The target is a bacterial YubB ferredoxin-like domain-containing protein.

Target sequence: MNPSYFRIKLHMNEAIDRLCAWNDASYKERIETRYSKAVHVCIDEKGNWKGQCLYVYEKNGWTIFEDLSGGYSFIEPASWLEFAEDNEFLLAGYNDAIIYAELLAIEDRKVTKYFLKCDDCPEEDTNEGDGIPEIENWVDVASLVDEDELVYAETGTVLIF

Starting binder sequence: SPFAELFDPGSPRFRLRLRVLARALEVPNESSSNSVRGSARQFLEQMVENGVDAVSRSDLSDADKMSSRELAEFIRKLLEKLE

Modelled complex:
Amino acid sequence: MNPSYFRIKLHMNEAIDRLCAWNDASYKERIETRYSKAVHVCIDEKGNWKGQCLYVYEKNGWTIFEDLSGGYSFIEPASWLEFAEDNEFLLAGYNDAIIYAELLAIEDRKVTKYFLKCDDCPEEDTNEGDGIPEIENWVDVASLVDEDELVYAETGTVLIF
Amino acid sequence: SPFAELFDPGSPRFRLRLRVLARALEVPNESSSNSVRGSARQFLEQMVENGVDAVSRSDLSDADKMSSRELAEFIRKLLEKLE
């Protein structure tokens, strides 16, 4: 119900190497699993996340990182520019229970769209760029996320950092 | 660090993360791919690891015993201290 992910137009091993370099850290676990078990392998016996957890797969020349534990939300766009460099990039996520949405699109080393909506922090609301002009409200981000055909894979790789 | 702004108490990103987590903990949580309680607990742990002195190791131990509502209250009190 609360999808949050980022994707970059790179093959999976290159994208993972880039993520590790950008984090200045390597993952401590890498687990091949099915989507239905992804969260389960990330949770310890106390019900806590074992670390920052991503479900990763490659689709149509993109690597998709589903942000299972929520560790990648609200990172400054300038930091994501360093991750993306000259690669196409999209970060998107929303929560319809508390009304927030975040979308960041990068192309050609530039932020082409940055949208942030949070009812509890309206002073941080942002809508900049013309790369995806239909994004005017959080529901437009939700529609984009729900319609993104790249988002879902039956099998993938869990990374725990 | 790509996460530097998230652990700087003077940063809007730090307060944004805390407010979103508190709000998410206050609504009924259905089954999902993200455990909101777990994510809030993880962020508090990361605050300790990054030297944010508003949260102690003792607070983390207490958080493991809190309900979602109690944890939201704890985070709301942290936010009050930061303003």
């Amino acid at each position: 119900m609360n999808p949050s992910y980022f994707r970059i137009k790179l093959h999976m091993n290159e994208a993972i190497d880039r993520l590790c370099a950008w984090n200045d850290a390597s993952y401590k676990e890498r687990i091949e699993t099915r989507y239905s078990k992804a969260v389960h392998v990330c949770i310890d016996e106390k019900g806590n996340w074992k670390g920052q957890c991503l479900y990763v797969y490659e689709k149509n020349g993109w690597t998709i990182f589903e942000d299972l534990s929520g560790g990648y939300s609200f990172i400054e766009p300038a930091s994501w520019l360093e991750f993306a460099e000259d690669n196409e990039f999209l970060l998107a996520g929303y929560n319809d229970a508390i009304i927030y949405a975040e979308l960041l699109a990068i192309e050609d080393r530039k932020v082409t769209k940055y949208f942030l909506k949070c009812d509890d922090c309206p002073e941080e609301d942002t809508n900049e760029g013309d790369g995806i002009p239909e994004i005017e409200n959080w529901v437009d981000v939700a529609s984009l996320v729900d319609e993104d055909e790249l988002v879902y894979a039956e099998t993938g790789t869990v990374l725990i950092f | 660090s790509p996460f530097a702004e998230l652990f700087d108490p003077g940063s809007p990103r730090f307060r944004l993360r805390l407010r979103v987590l508190a709000r998410a903990l206050e609504v009924p949580n259905e089954s999902s791919s993200n455990s909101v309680r777990g994510s809030a607990r993880q962020f508090l742990e990361q605050m300790v690891e990054n030297g944010v002195d508003a949260v102690s190791r003792s607070d983390l131990s207490d958080a493991d015993k809190m309900s979602s509502r109690e944890l939201a209250e704890f985070i709301r009190k942290l936010l009050e201290k930061l303003e």

All structures and binding effects described here are predicted by computation, and none has been measured in a laboratory.

## Variant 1: Ser39

We begin with aspartate in place of Ser39, in the binder's second helix. The serine hydrogen-bonds to the target's Trp49 and Ser69 backbone. This variant is predicted to engage the target far less strongly than the parent sequence, meaning the best design so far, which we keep until a mutation improves on it.

Aspartate still bonds to target Trp49 but trades the Ser69 backbone for that of Met1, and binder Arg17 and Val27 lose contacts. A charged carboxylate probably cannot replace the hydroxyl as a hydrogen-bond donor.

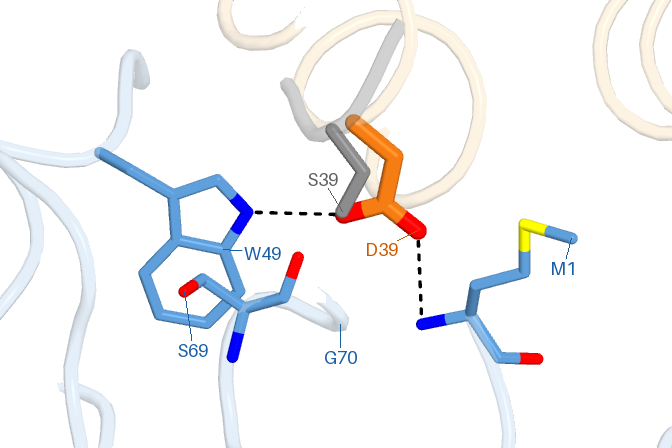
Aspartate (orange) in place of binder Ser39 (gray), with target Met1, Trp49, Ser69 and Gly70 in blue. In every panel, a dashed line is a polar contact in that particular model; the description keeps to bonds found in a majority of the models.

## Variant 2: Arg13

Next comes glutamate in place of Arg13, in the binder's first helix. The arginine rests against target Phe74 and Glu76, forms a salt bridge with Glu76, and hydrogen-bonds to Tyr114 and the Phe74 backbone. In the prediction, the binder with glutamate underperforms the parent sequence by a wide margin.

The variant cannot be placed reliably on the target, so its contacts are unknown. Repulsion from target Glu76 is a plausible cause of the decline.

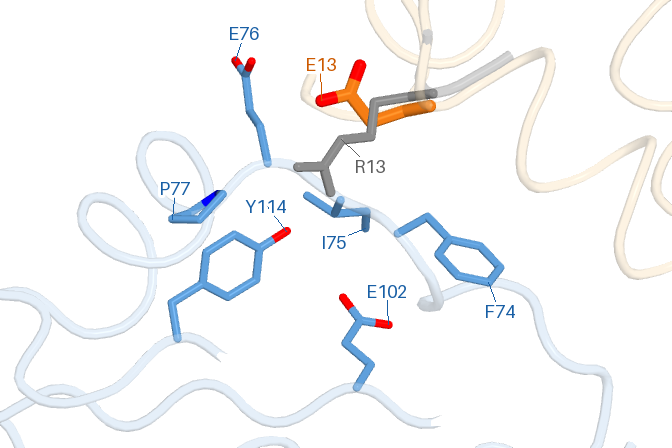
Glutamate in place of binder Arg13, with target Phe74, Glu76 and Tyr114.

## Variant 3: Gln46

This variant has glutamate in place of Gln46, a second-helix residue that only grazes target Gln52. Bearing this mutation, the binder is predicted to bind with about the same strength, so the parent sequence stays.

Glutamate hydrogen-bonds to target Gln52, and binder Arg23 meets target Asp120. The new bond may do little more than replace bonds to water.

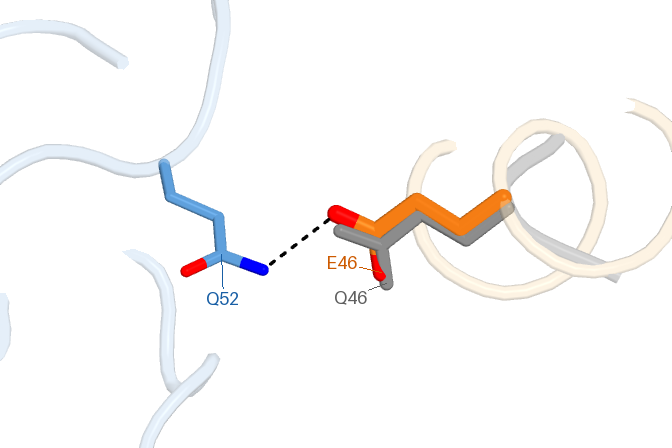
Glutamate in place of binder Gln46, with target Gln52.

## Variant 4: Arg13

Now consider phenylalanine in place of Arg13, the binder's polar link to target Phe74, Glu76 and Tyr114. Given this mutation, the variant is expected to fall short of the parent sequence in binding.

The ring lies against target Phe74, Glu76 and Pro77, but the salt bridge and hydrogen bonds disappear, and binder Leu6 leaves target Phe74. Packing alone seems unable to make up for arginine's polar interactions.

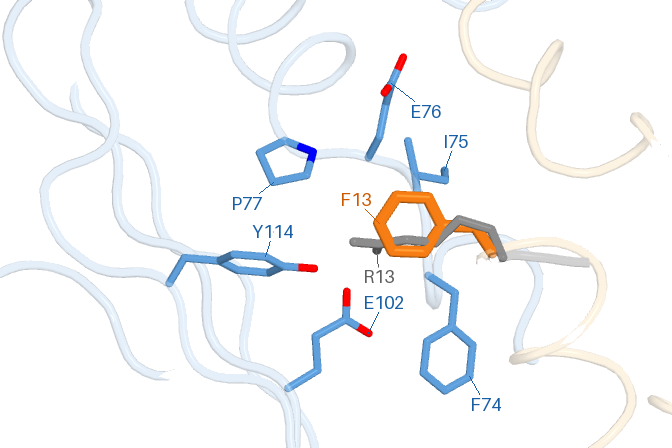
Phenylalanine in place of binder Arg13, with target Phe74, Glu76, Pro77 and Tyr114.

## Variant 5: Leu16

The mutation here is tyrosine in place of Leu16, which sits in the first helix against target Phe74, Cys118 and Cys121. I'd call it a heavy loss for predicted binding.

Tyrosine keeps those neighbors and adds target Leu116 and Glu124. However, binder Arg17 loses its bond to the target's Ser73 backbone, and binder Val27 leaves target Ile98. The larger ring may push the binder out of position, so look beyond the mutated residue when judging a change.

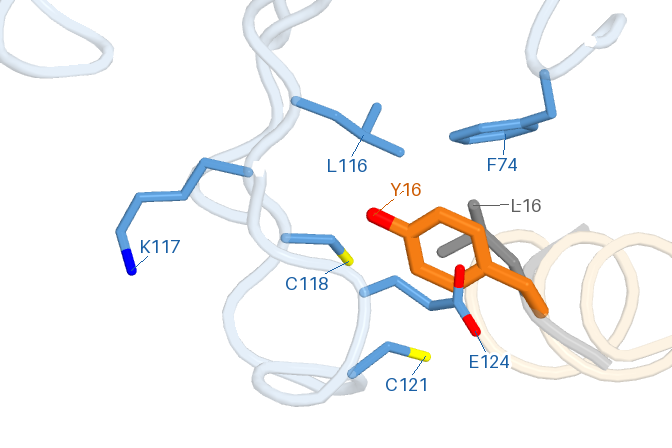
Tyrosine in place of binder Leu16, with target Phe74, Leu116, Cys118, Cys121 and Glu124.

## Variant 6: Pro2

In the binder's opening loop, we try methionine in place of Pro2, which leans on target Trp22. The modelled variant engages the target much less strongly than the parent sequence does.

Methionine still touches that tryptophan, but binder Phe3 and Leu6 lose target Ile75 and Phe74, respectively. Proline's rigid ring probably holds the loop in a shape that positions its neighbors.

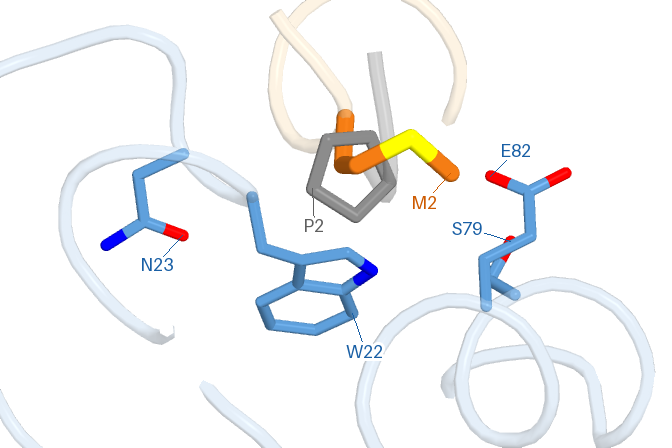
Methionine in place of binder Pro2, with target Trp22, Asn23 and Ser79.

## Variant 7: Val27

This variant carries aspartate in place of Val27, a binder loop residue that contacts target Ile98. The binder with aspartate roughly matches the parent sequence in predicted binding, and the mutation is not kept.

Aspartate only brushes target Ala97 and Ile98, while binder Glu30 gains a hydrogen bond to target Asn95 and contact with Ala97. The loss and gains may cancel.

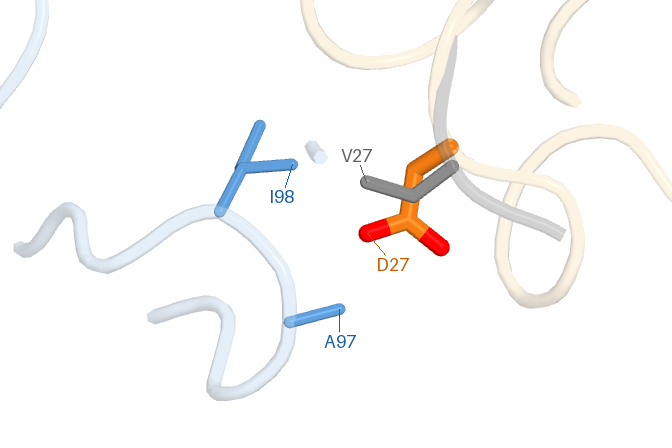
Aspartate in place of binder Val27, with target Ala97 and Ile98.

## Variant 8: Ala24

Next is proline in place of Ala24, late in the first helix, where alanine hardly reaches target Ile98. Bearing proline, the binder is predicted to bind less strongly.

Proline makes fuller contact with target Ile98, but binder Val27 loses its own contact there. With a constrained backbone and no amide hydrogen, proline may distort the helix and the following loop.

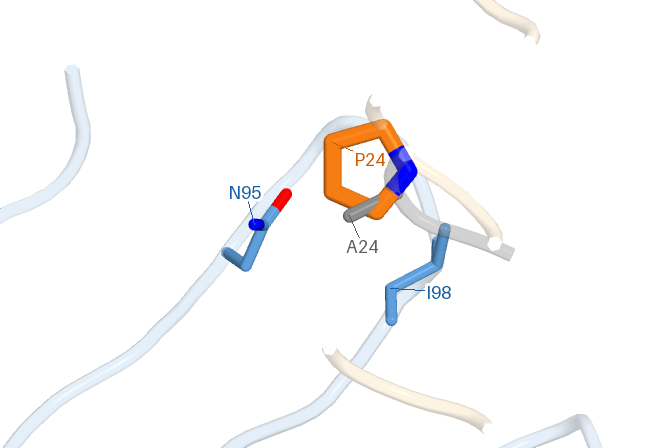
Proline in place of binder Ala24, with target Asn95 and Ile98.

## Variant 9: Pro2

We return to the opening loop with threonine in place of Pro2, the partner of target Trp22. Given threonine, the variant is expected to fall far short of the parent sequence in binding.

Threonine touches target Trp22 and Ser79, and contacts shift elsewhere. Binder Arg13 gains a salt bridge to target Glu124 but loses its bond to the Phe74 backbone, while binder Leu6 moves from target Phe74 to Ile75. As with methionine, the loop seems to need proline's shape.

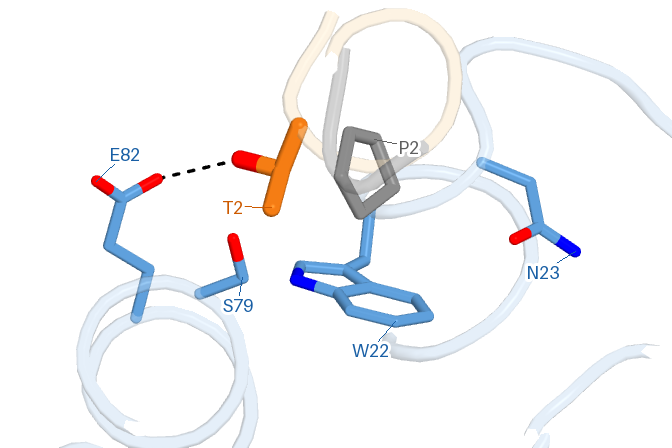
Threonine in place of binder Pro2, with target Trp22, Asn23 and Ser79.

## Variant 10: Ser39

Here we have isoleucine in place of Ser39, whose hydroxyl bonds to the target's Trp49 and Ser69 backbone. Going by the prediction, I'd call this mutation a loser for binding.

Isoleucine rests against target Ser69 but forms neither hydrogen bond, which likely explains the decline. The penalty is smaller than for aspartate, suggesting that negative charge carries an extra cost here.

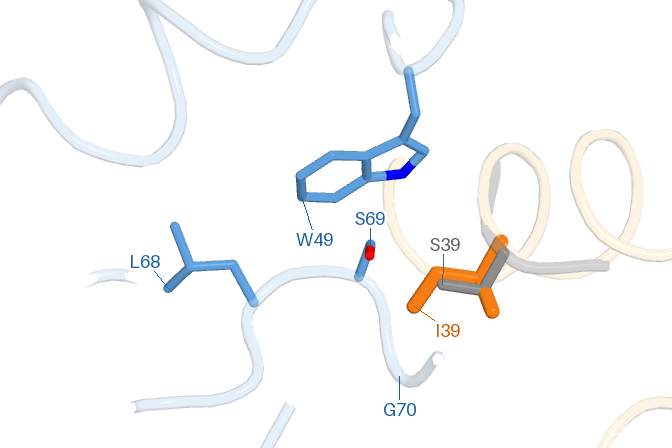
Isoleucine in place of binder Ser39, with target Trp49, Leu68, Ser69 and Gly70.

## Variant 11: Phe3

This variant puts leucine in place of Phe3, whose ring extends from the opening loop to target Asn23, Tyr72 and Ile75. It is computed to engage the target far less strongly than the parent sequence.

Of those partners, leucine keeps only Asn23. Despite some new contacts elsewhere, binder Glu5 and Leu6 also part from target Glu76 and Phe74. The broad aromatic ring probably anchors the loop in a way that leucine cannot.

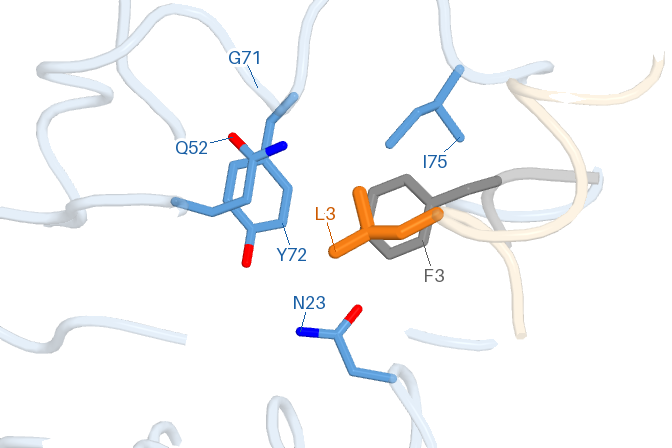
Leucine in place of binder Phe3, with target Asn23, Tyr72 and Ile75.

## Variant 12: Pro12

Now take arginine in place of Pro12, early in the first helix and only just touching target Glu124. The binder with arginine is predicted to underperform the parent sequence.

Arginine forms a salt bridge with target Glu124, and binder Leu16 also reaches that glutamate, so the contacts do not explain the result. Proline may help start the helix.

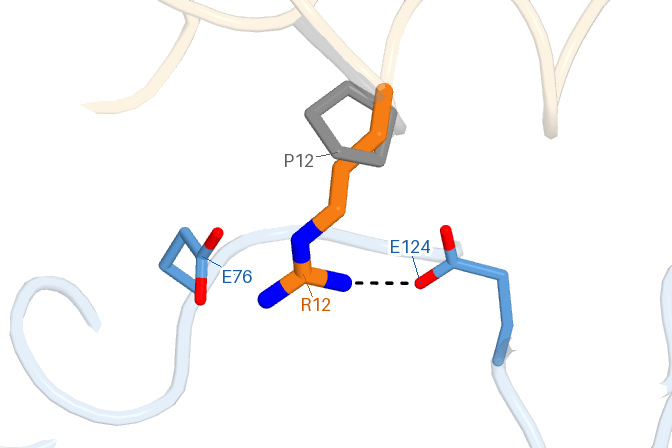
Arginine in place of binder Pro12, with target Glu76 and Glu124.

## Variant 13: Arg17

The next mutation is lysine in place of Arg17, in the first helix. The arginine lies against target Phe74 and hydrogen-bonds to the Ser73 backbone. Bearing lysine, the binder is predicted to bind more strongly, and it becomes the parent sequence.

Lysine stays against target Phe74 and bonds to Ser73 and the Gly70 backbone, while binder Arg23 meets target Asp120. Its compact amino group may fit this target loop better than arginine's wide, flat tip.

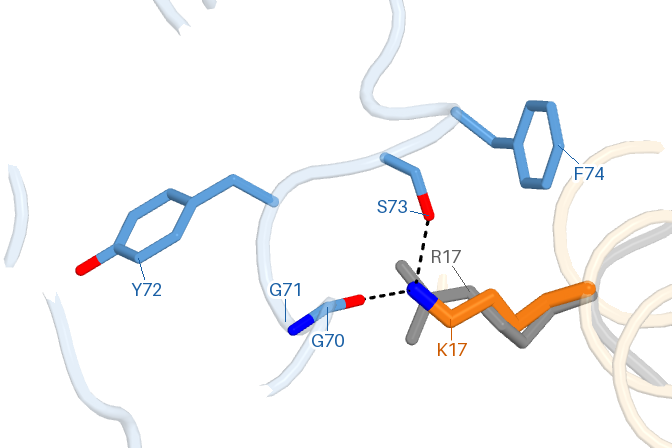
Lysine in place of binder Arg17, with target Gly70, Ser73 and Phe74.

## Variant 14: Ala24

With Lys17 in the binder, we try glutamate in place of Ala24, the first-helix residue that skims target Ile98. Given glutamate, the variant is expected to surpass the parent sequence in binding, so both mutations go forward.

Glutamate lies along target Ile98 and hydrogen-bonds to Asn95. Binder Val27 gains contact with target Ala97, and binder Asn29 bonds to target Asn2 and Asn95. Unlike proline, glutamate probably adds reach without straining the helix, helping the next loop settle.

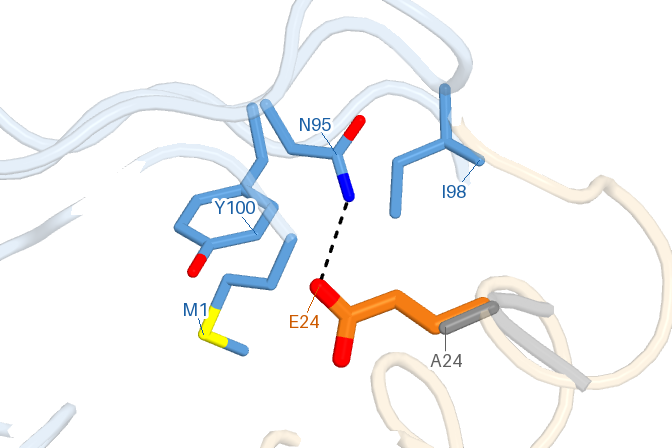
Glutamate in place of binder Ala24, with target Asn95, Ile98 and Tyr100.

## Variant 15: Ser39

This variant has threonine in place of Ser39, the second helix's link to target Trp49 and the Ser69 backbone. I'd call it about neutral for predicted binding, and serine stays.

Threonine preserves the hydrogen bonds and also touches target Gly70. Set beside aspartate and isoleucine, it suggests that the hydroxyl is what matters.

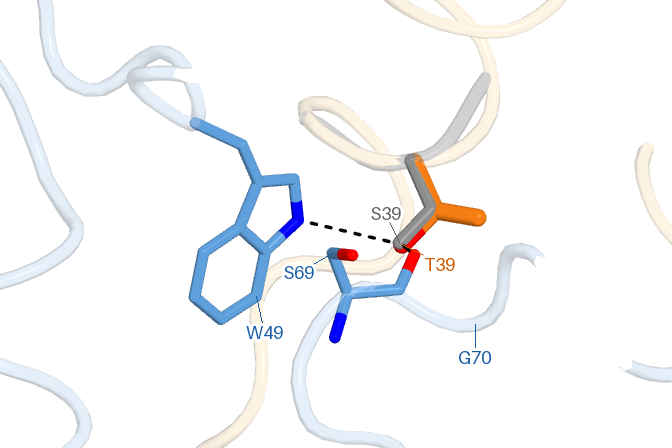
Threonine in place of binder Ser39, with target Trp49, Ser69 and Gly70.

## What the predictions favor

The best design has lysine in place of Arg17 and glutamate in place of Ala24, and is predicted to bind far better than the starting binder.

Final binder sequence: SPFAELFDPGSPRFRLKLRVLARELEVPNESSSNSVRGSARQFLEQMVENGVDAVSRSDLSDADKMSSRELAEFIRKLLEKLE

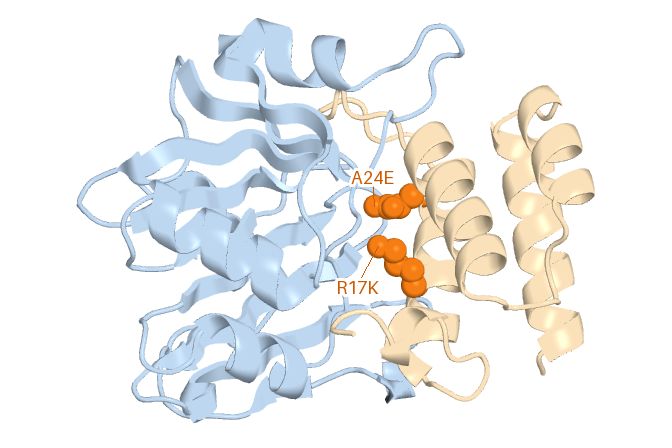
The final complex, with the target in pale blue, the binder in pale orange, and binder Lys17 and Glu24 as orange spheres.

The predictions favor a binder that surrounds target Phe74 with its own Leu6, Arg13, Leu16, Lys17 and Val20. Among the residues tried, position 13 prefers positively charged arginine beside target Glu76, position 16 prefers leucine to a bulkier ring, and position 17 prefers lysine for bonding to target Gly70 and Ser73.

Around that center, they favor a rigid proline at binder position 2, an aromatic ring at 3, a glutamate at 24 reaching target Asn95 and Ile98, and a small hydroxyl side chain at 39. They argue against negative charge or purely hydrophobic side chains at 13 and 39, proline at 24 and arginine at 12. New contacts are best avoided when they come at the cost of the existing grip on target Phe74.